# Side-chain swaps in a minibinder against a nucleoside diphosphate kinase regulator

Target, the nucleoside diphosphate kinase regulator from Hymenobacter (possibly one domain of it): MKSTPSTSGPIYITKVDYQHLLELVRLERQQTGNRVVEGLERELRRAEMVESYDVLPDVVTMNSRVRLRNAANNSTLEITLVYPRHADIKASKISILAPVATAVLGCRPGDTVVWPMPKGEATYLVEAVLHQPEANGDMVS

Starting minibinder, 94 residues: NEYIYDKSKSKEENIVDLVEFLIKNGKKELAIDFSAVMILEEKNEELTDKLIELLKKKYGKNILKRLNKGSYPYYPTEEEKKIIDKFYDEYEKQ

Modelled complex:
Amino acid sequence: MKSTPSTSGPIYITKVDYQHLLELVRLERQQTGNRVVEGLERELRRAEMVESYDVLPDVVTMNSRVRLRNAANNSTLEITLVYPRHADIKASKISILAPVATAVLGCRPGDTVVWPMPKGEATYLVEAVLHQPEANGDMVS
Amino acid sequence: NEYIYDKSKSKEENIVDLVEFLIKNGKKELAIDFSAVMILEEKNEELTDKLIELLKKKYGKNILKRLNKGSYPYYPTEEEKKIIDKFYDEYEKQ
């Protein structure tokens, strides 16, 4: 069984995002190697695909902004999941290839996620989806 | 050459001190990954600019692109874990 770092439920990915993420995996594997993409590829294999018009508004999709709460110290961080060419750490736009973004893709509030950090494995609660493109009518991401 | 958290300094100053230590000791990927975490968690523009400046000075102009690309999965060596534990043992008390 493919493990999720966090939760009891499935993750959800729109069919459009799934198609784009598969192509990203293919290209990045060729340019950088298998290790960079193995986490994202694992999440894609376990995902349930949904149409963009059917995705629930609280699912973390590509280009969604999410608030996470650190289980260890109760601090929060907000990130926007983006494709690598749009990454901007100063604006908290985090490449989907980064472990934190990979871990939260397709999750919903109430899910917990775990990913490797310099400190060791960090556990975060998905607290809220602050912006979801699909909920605001952007179905073509 | 040992990392020590200086309790007389602010947490931001200690973050900078740790990144400088990591750079000086050839721990490039840890310096980058740790800086990325601090940028996201501290939400402090001055700290962010300082960390980016430090990384650019040592690693060159394209460090921002590397930082923005994110990190590969990172598994610290035993030495690296000891350094990070020393920092977090004090940092989390604040």

The target's site includes a loop carrying Ile89 and Lys90, strand residues Leu77 and Ile94, helical residues Glu28, Arg35 and Pro99, and the stretch from Pro116 to Lys119. Structures and binding outcomes alike are computed predictions, not measurements.

Each round changes the baseline, the best design so far. Swapped residues always belong to the binder.

## Round 1: alanine 36 to isoleucine

Ala36, in helix 2, only grazes target Ile89. What does a larger hydrophobic side chain do?

Result: Predicted affinity is essentially unchanged, and the baseline stays. Isoleucine also just grazes Ile89, so its extra carbons apparently find little to cover.

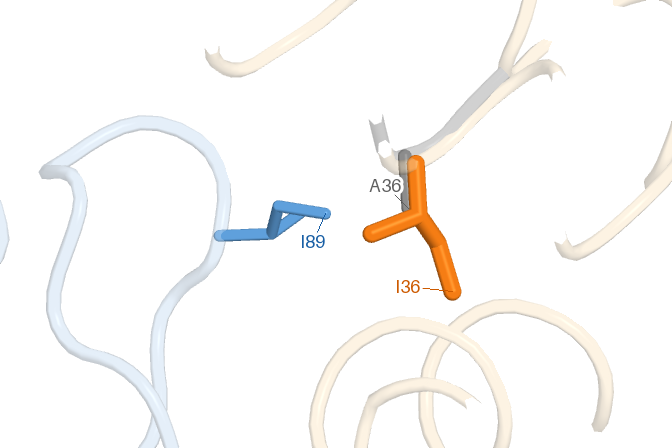
Alanine 36 to isoleucine near target Ile89, with the old side chain gray, the new one orange and target residues blue. Dashes in these pictures mark polar contacts in a single prediction; the text goes by what most predictions agree on, which may be fewer bonds.

## Round 2: isoleucine 39 to methionine, isoleucine 84 to lysine, glutamate 92 to arginine

Ile39 rests on target Ile89. In helix 5, Ile84 lies against target Pro118 and Lys119, and Glu92 forms a salt bridge with that lysine. How does this combination fare?

Result: It underperforms in silico and is dropped. Met39 and Lys84 keep the same partners, but Arg92 has no lasting contact. Losing the bridge and adding positive charge near target Lys119 may both hurt, though no swap is isolated.

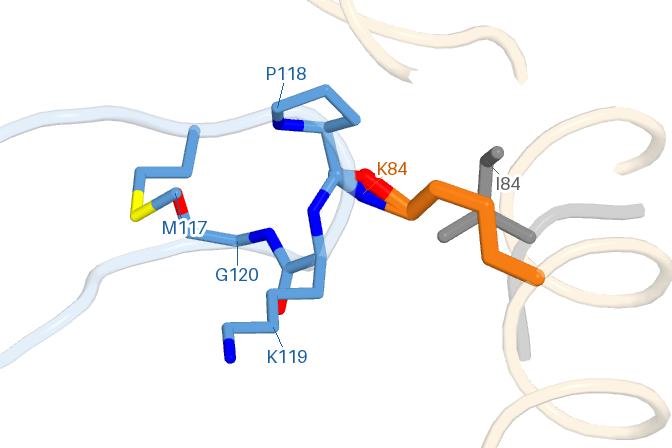
Isoleucine 84 to lysine beside target Met117, Pro118, Lys119 and Gly120.

## Round 3: tyrosine 88 to glutamate

Tyr88, in helix 5, leans on target Lys119. How does an acid compare with the ring?

Result: The two perform alike in silico, so tyrosine stays. Glutamate keeps the contact and adds a salt bridge, perhaps just compensating for the ring's broad surface.

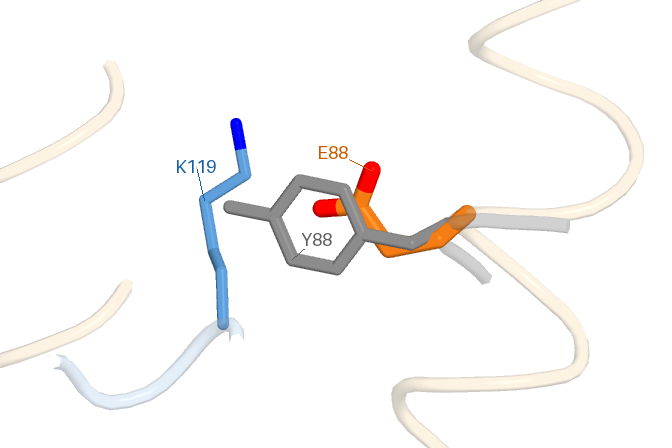
Tyrosine 88 to glutamate beside target Lys119.

## Round 4: leucine 67 to valine

Leu67, in helix 4, sits against target Ile89. Does side-chain length matter here?

Result: Predicted binding holds steady, and leucine is retained. Valine still reaches Ile89, suggesting that a smaller hydrophobic group suffices.

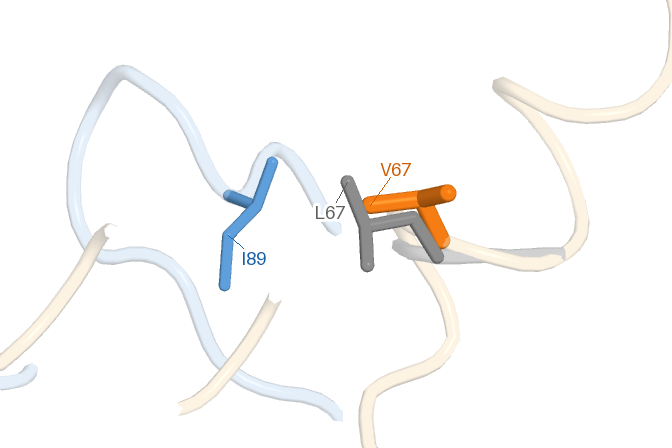
Leucine 67 to valine beside target Ile89.

## Round 5: aspartate 33 to tryptophan

Asp33, in helix 2, makes only glancing contact with target Pro118. What happens with a large aromatic ring?

Result: Predicted affinity increases, and Trp33 enters the baseline. It lies across target Pro116, Met117 and Pro118. Proline rings stack well against aromatics, so this nonpolar stretch probably suits tryptophan better than a small, charged group.

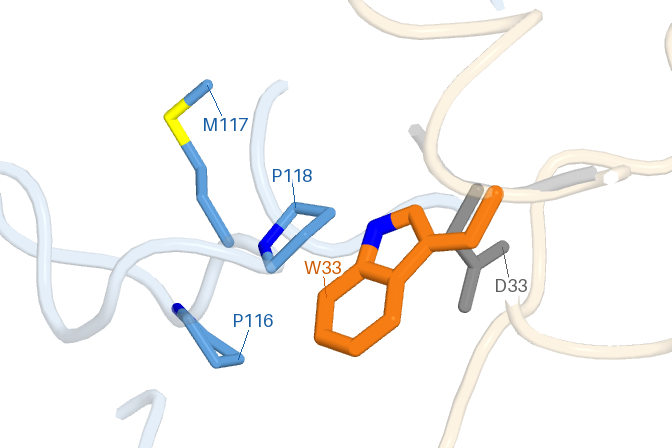
Aspartate 33 to tryptophan beside target Pro116, Met117 and Pro118.

## Round 6: isoleucine 39 to tyrosine

Ile39, in helix 2, contacts target Ile89. How does a ring fare here?

Result: The design is about as likely to bind, by the model, and is set aside. Tyrosine reaches target Lys90 as well, while binder Leu40 trades target Ile89 and Ser92 for Leu77, and binder Glu41 loses its hydrogen bond to target Tyr124. Binder Lys69 gains polar contacts, so gains and losses may cancel.

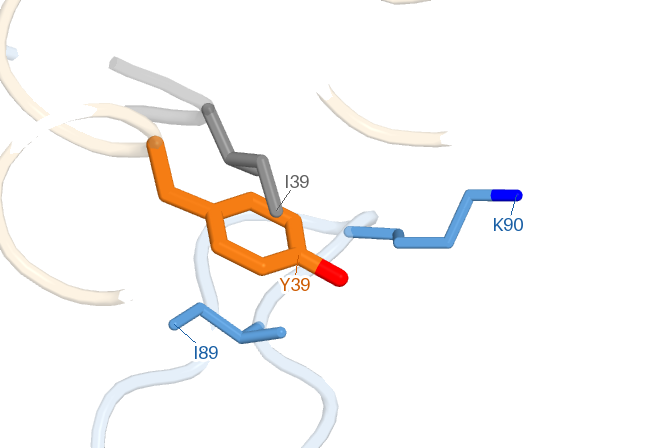
Isoleucine 39 to tyrosine beside target Ile89 and Lys90.

## Round 7: lysine 43 to arginine

In this baseline, loop residue Lys43 skims target Thr76, Leu77 and Glu78. Does a different positive group matter?

Result: Predicted affinity hardly moves, so lysine remains. Arginine hydrogen-bonds to the target's Thr76 backbone, but binder Thr48 leaves target Lys90, possibly offsetting the gain.

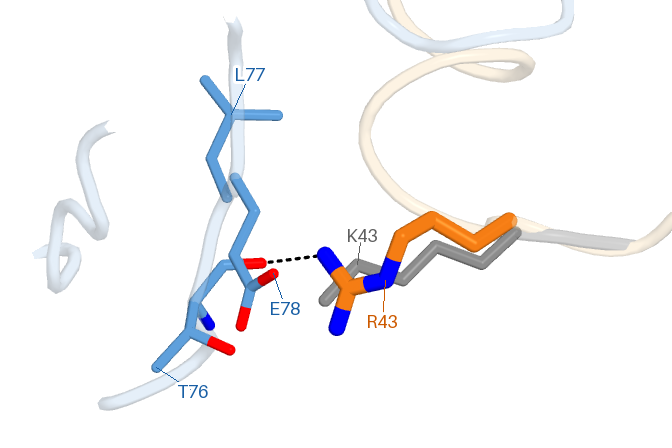
Lysine 43 to arginine near target Thr76, Leu77 and Glu78.

## Round 8: isoleucine 39 to valine, leucine 40 to proline, serine 71 to isoleucine

Ile39 touches target Ile89, while Leu40 covers target Ile89, Ser92 and Ile94. Loop residue Ser71 brushes target Val36. What do these swaps do together?

Result: They are predicted to diminish binding sharply and are discarded. Val39 keeps Ile89, Pro40 meets target Leu77, Ile89 and Ile94, and Ile71 brushes target Ala98 and Pro99. These contacts do little to explain the drop. Proline lacks a backbone amide hydrogen and may strain helix 2, but it is not tested alone.

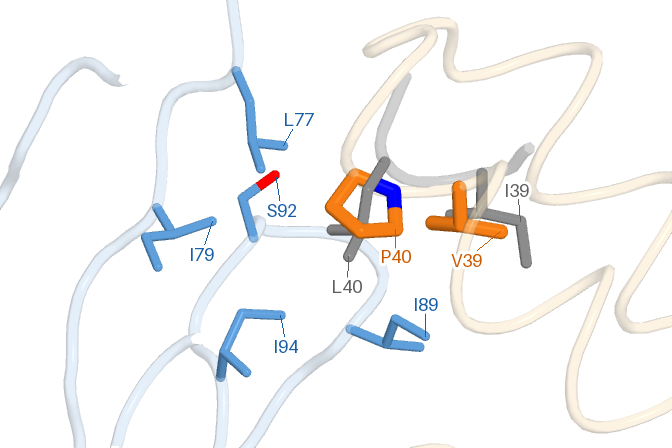
Leucine 40 to proline and isoleucine 39 to valine near target Leu77, Ile79, Ile89, Ser92 and Ile94.

## Round 9: tryptophan 33 to arginine, glutamate 41 to valine, glycine 70 to phenylalanine

Trp33 spans target Pro116 to Pro118, Glu41 hydrogen-bonds to target Tyr124, and Gly70 lies at the edge of target Ala98 and Pro99. How does the model respond?

Result: Predicted affinity decreases, and the baseline stands. Arg33 only grazes Pro118, Val41 loses the hydrogen bond, and Phe70 makes marginal contact. Given round 5, removing tryptophan plausibly contributes.

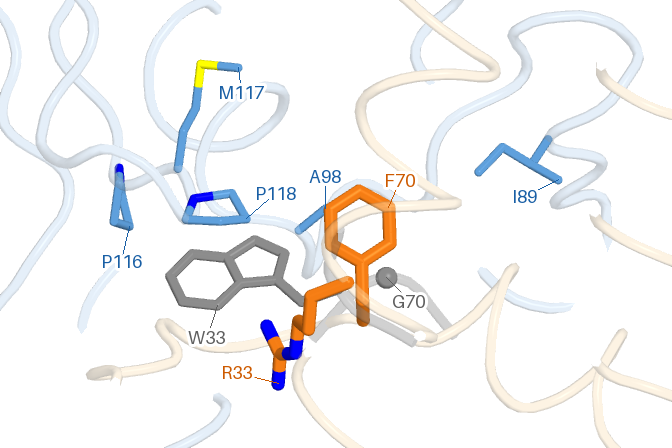
Tryptophan 33 to arginine and glycine 70 to phenylalanine near target Ile89, Ala98, Pro116, Met117 and Pro118.

## Round 10: leucine 30 to isoleucine

Leu30, in helix 2, rests on target Pro118. Does the position of the branch matter?

Result: The isomers are about level in silico, and leucine stays. Isoleucine also contacts Pro118, which seems to accept either shape.

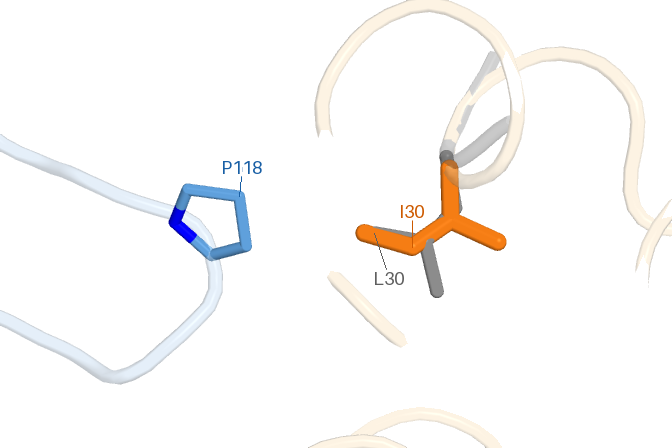
Leucine 30 to isoleucine beside target Pro118.

## Round 11: proline 73 to valine

Loop residue Pro73 makes only faint contact with target Arg35 in this baseline. What follows from replacing its ring?

Result: The swap is predicted to boost binding and is carried forward. Valine settles against target Pro99 and Pro116, and binder Lys69 gains a salt bridge to target Glu28 and a hydrogen bond to target Thr32. Binder Leu40 and Leu67 leave target Ile89. A less constrained loop may seat its hydrophobic side chain better.

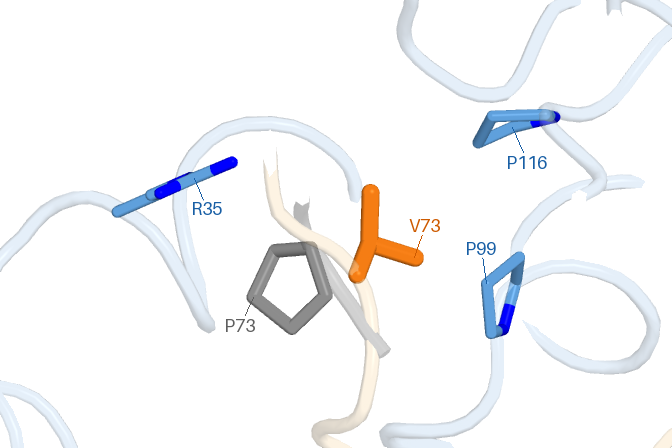
Proline 73 to valine near target Arg35, Pro99 and Pro116.

## Round 12: valine 73 to isoleucine

Val73 contacts target Pro99 and Pro116. What does another carbon do?

Result: Predicted affinity stays about the same, as does the baseline. Isoleucine keeps Pro99 but loses Pro116, so extra length seems to offer nothing.

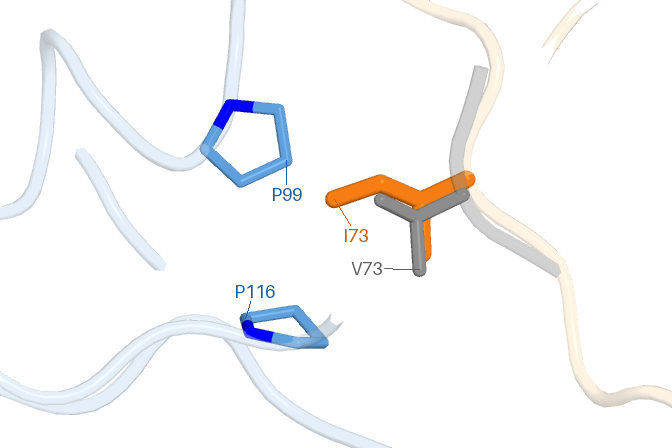
Valine 73 to isoleucine near target Pro99 and Pro116.

## Round 13: tyrosine 88 to isoleucine

Tyr88 lies along target Lys119. How does a branched aliphatic side chain compare?

Result: The design is far less likely to bind, by the model, so tyrosine stays. Ile88 still touches Lys119, but binder Leu30 loses target Pro118 and binder Val73 loses target Pro116. Tyrosine offers lysine an aromatic face and glutamate an opposite charge; isoleucine offers neither, which may explain the difference.

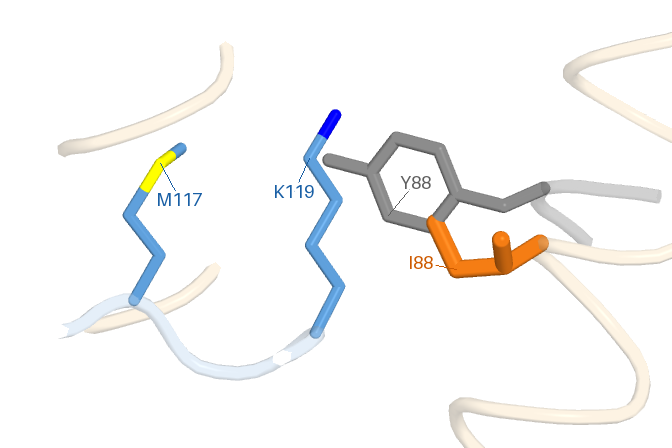
Tyrosine 88 to isoleucine near target Met117 and Lys119.

## Round 14: phenylalanine 34 to methionine, leucine 40 to threonine, lysine 43 to methionine

Phe34 skims target Pro118, Leu40 sits on target Leu77 and Ile94, and Lys43 now hydrogen-bonds to the target's Thr76 backbone. What is the net effect?

Result: The combination outperforms the baseline in silico and replaces it. Met34 rests on Pro118 and Met43 on Leu77, while Thr40 only brushes the nearby hydrophobic residues. Flexible methionines may mould to these nonpolar surfaces, but no single swap can be credited.

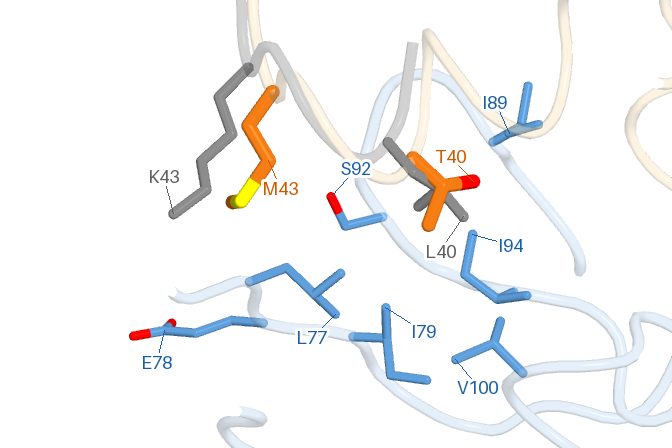
Leucine 40 to threonine and lysine 43 to methionine near target Leu77, Glu78, Ile79, Ile89, Ser92, Ile94 and Val100.

## Round 15: glutamate 41 to leucine

Glu41, in helix 2, now only grazes target Leu77, Met117 and Tyr124. How does a hydrophobic replacement fare?

Result: Predicted binding is little changed, so glutamate remains. Leucine nestles against Leu77 and Met117, but binder Leu30 loses target Pro118 and binder Trp33 loses target Pro116. Binder Asp85 and Asp89 replace Glu92 in pairing with target Lys119. The exchanges appear to balance.

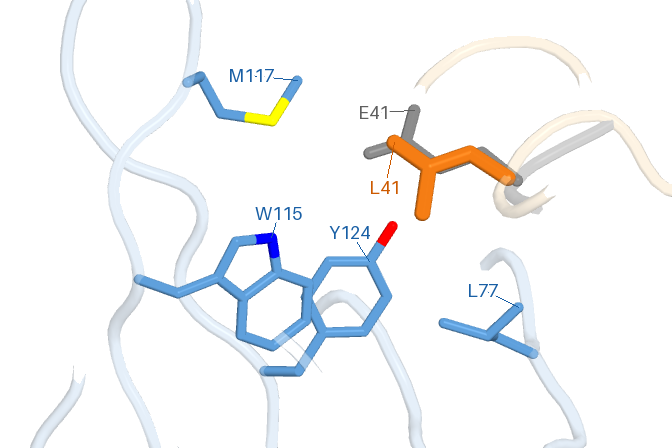
Glutamate 41 to leucine near target Leu77, Trp115, Met117 and Tyr124.

## Round 16: tryptophan 33 to alanine, asparagine 44 to glycine, asparagine 68 to aspartate

Trp33 covers target Pro116 to Pro118, and Asn44 has no lasting target contact. Asn68 touches target Ala87 and hydrogen-bonds to the target's Ile89 backbone. Where do these swaps lead?

Result: Predicted affinity decreases steeply, and the baseline stands. Ala33 scarcely reaches Pro118, Gly44 stays clear of the target, and binder Met43 leaves target Leu77. Asp68 keeps the hydrogen bond but sits near target Asp88. Lost packing and charge repulsion may both contribute.

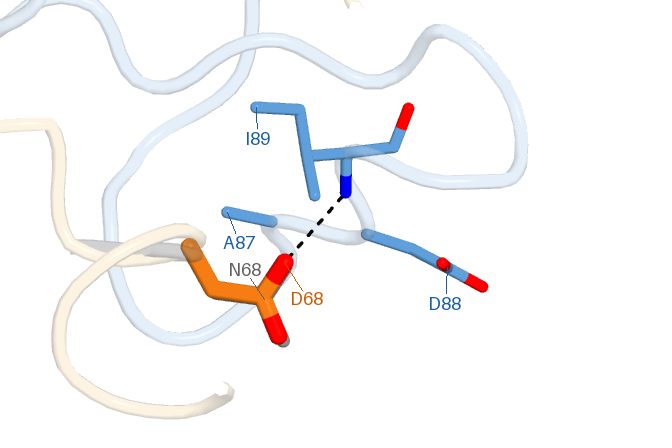
Asparagine 68 to aspartate beside target Ala87, Asp88 and Ile89.

## What this target wants from a binder

The best design comes from round 14 and carries Trp33, Met34, Thr40, Met43 and Val73. It far outperforms the start in silico, with a confidently predicted interface.

Final sequence: NEYIYDKSKSKEENIVDLVEFLIKNGKKELAIWMSAVMITEEMNEELTDKLIELLKKKYGKNILKRLNKGSYVYYPTEEEKKIIDKFYDEYEKQ

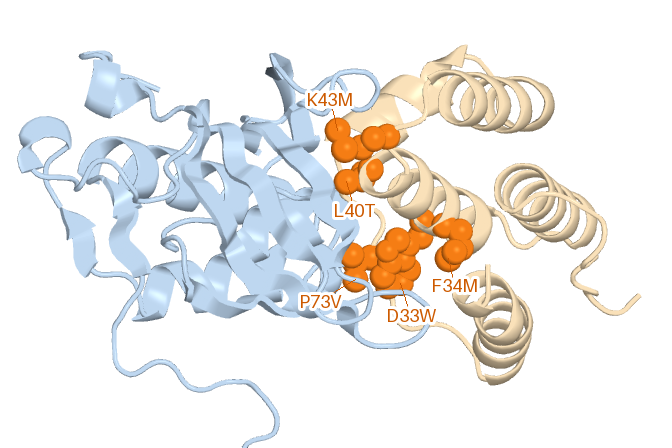
The final complex, with the target pale blue, the binder pale orange and side chains that differ from the start as orange spheres.

The predictions favor nonpolar cover for target Pro116 to Pro118: tryptophan at binder position 33, supported by Leu30, Met34 and Val37. They also favor valine or isoleucine at 73, against target Pro99. These two positions have the clearest evidence, from single swaps. Met43 on target Leu77 is supported only as part of a combination.

Around target Lys119, the model favors tyrosine or glutamate at binder position 88, with Ile84 and Glu92 alongside. Target Ile89 accepts isoleucine or tyrosine at 39, and its backbone bonds to binder Asn68. Binder Asp49 and Lys69 supply opposite charges for target Lys90 and Glu28.

The predictions argue against isoleucine at 88 and, less certainly because these come in combinations, against removing Trp33, placing proline in helix 2, or putting like charges near target Lys119 or Asp88. A new contact alone need not raise predicted affinity, since others often slip as it forms.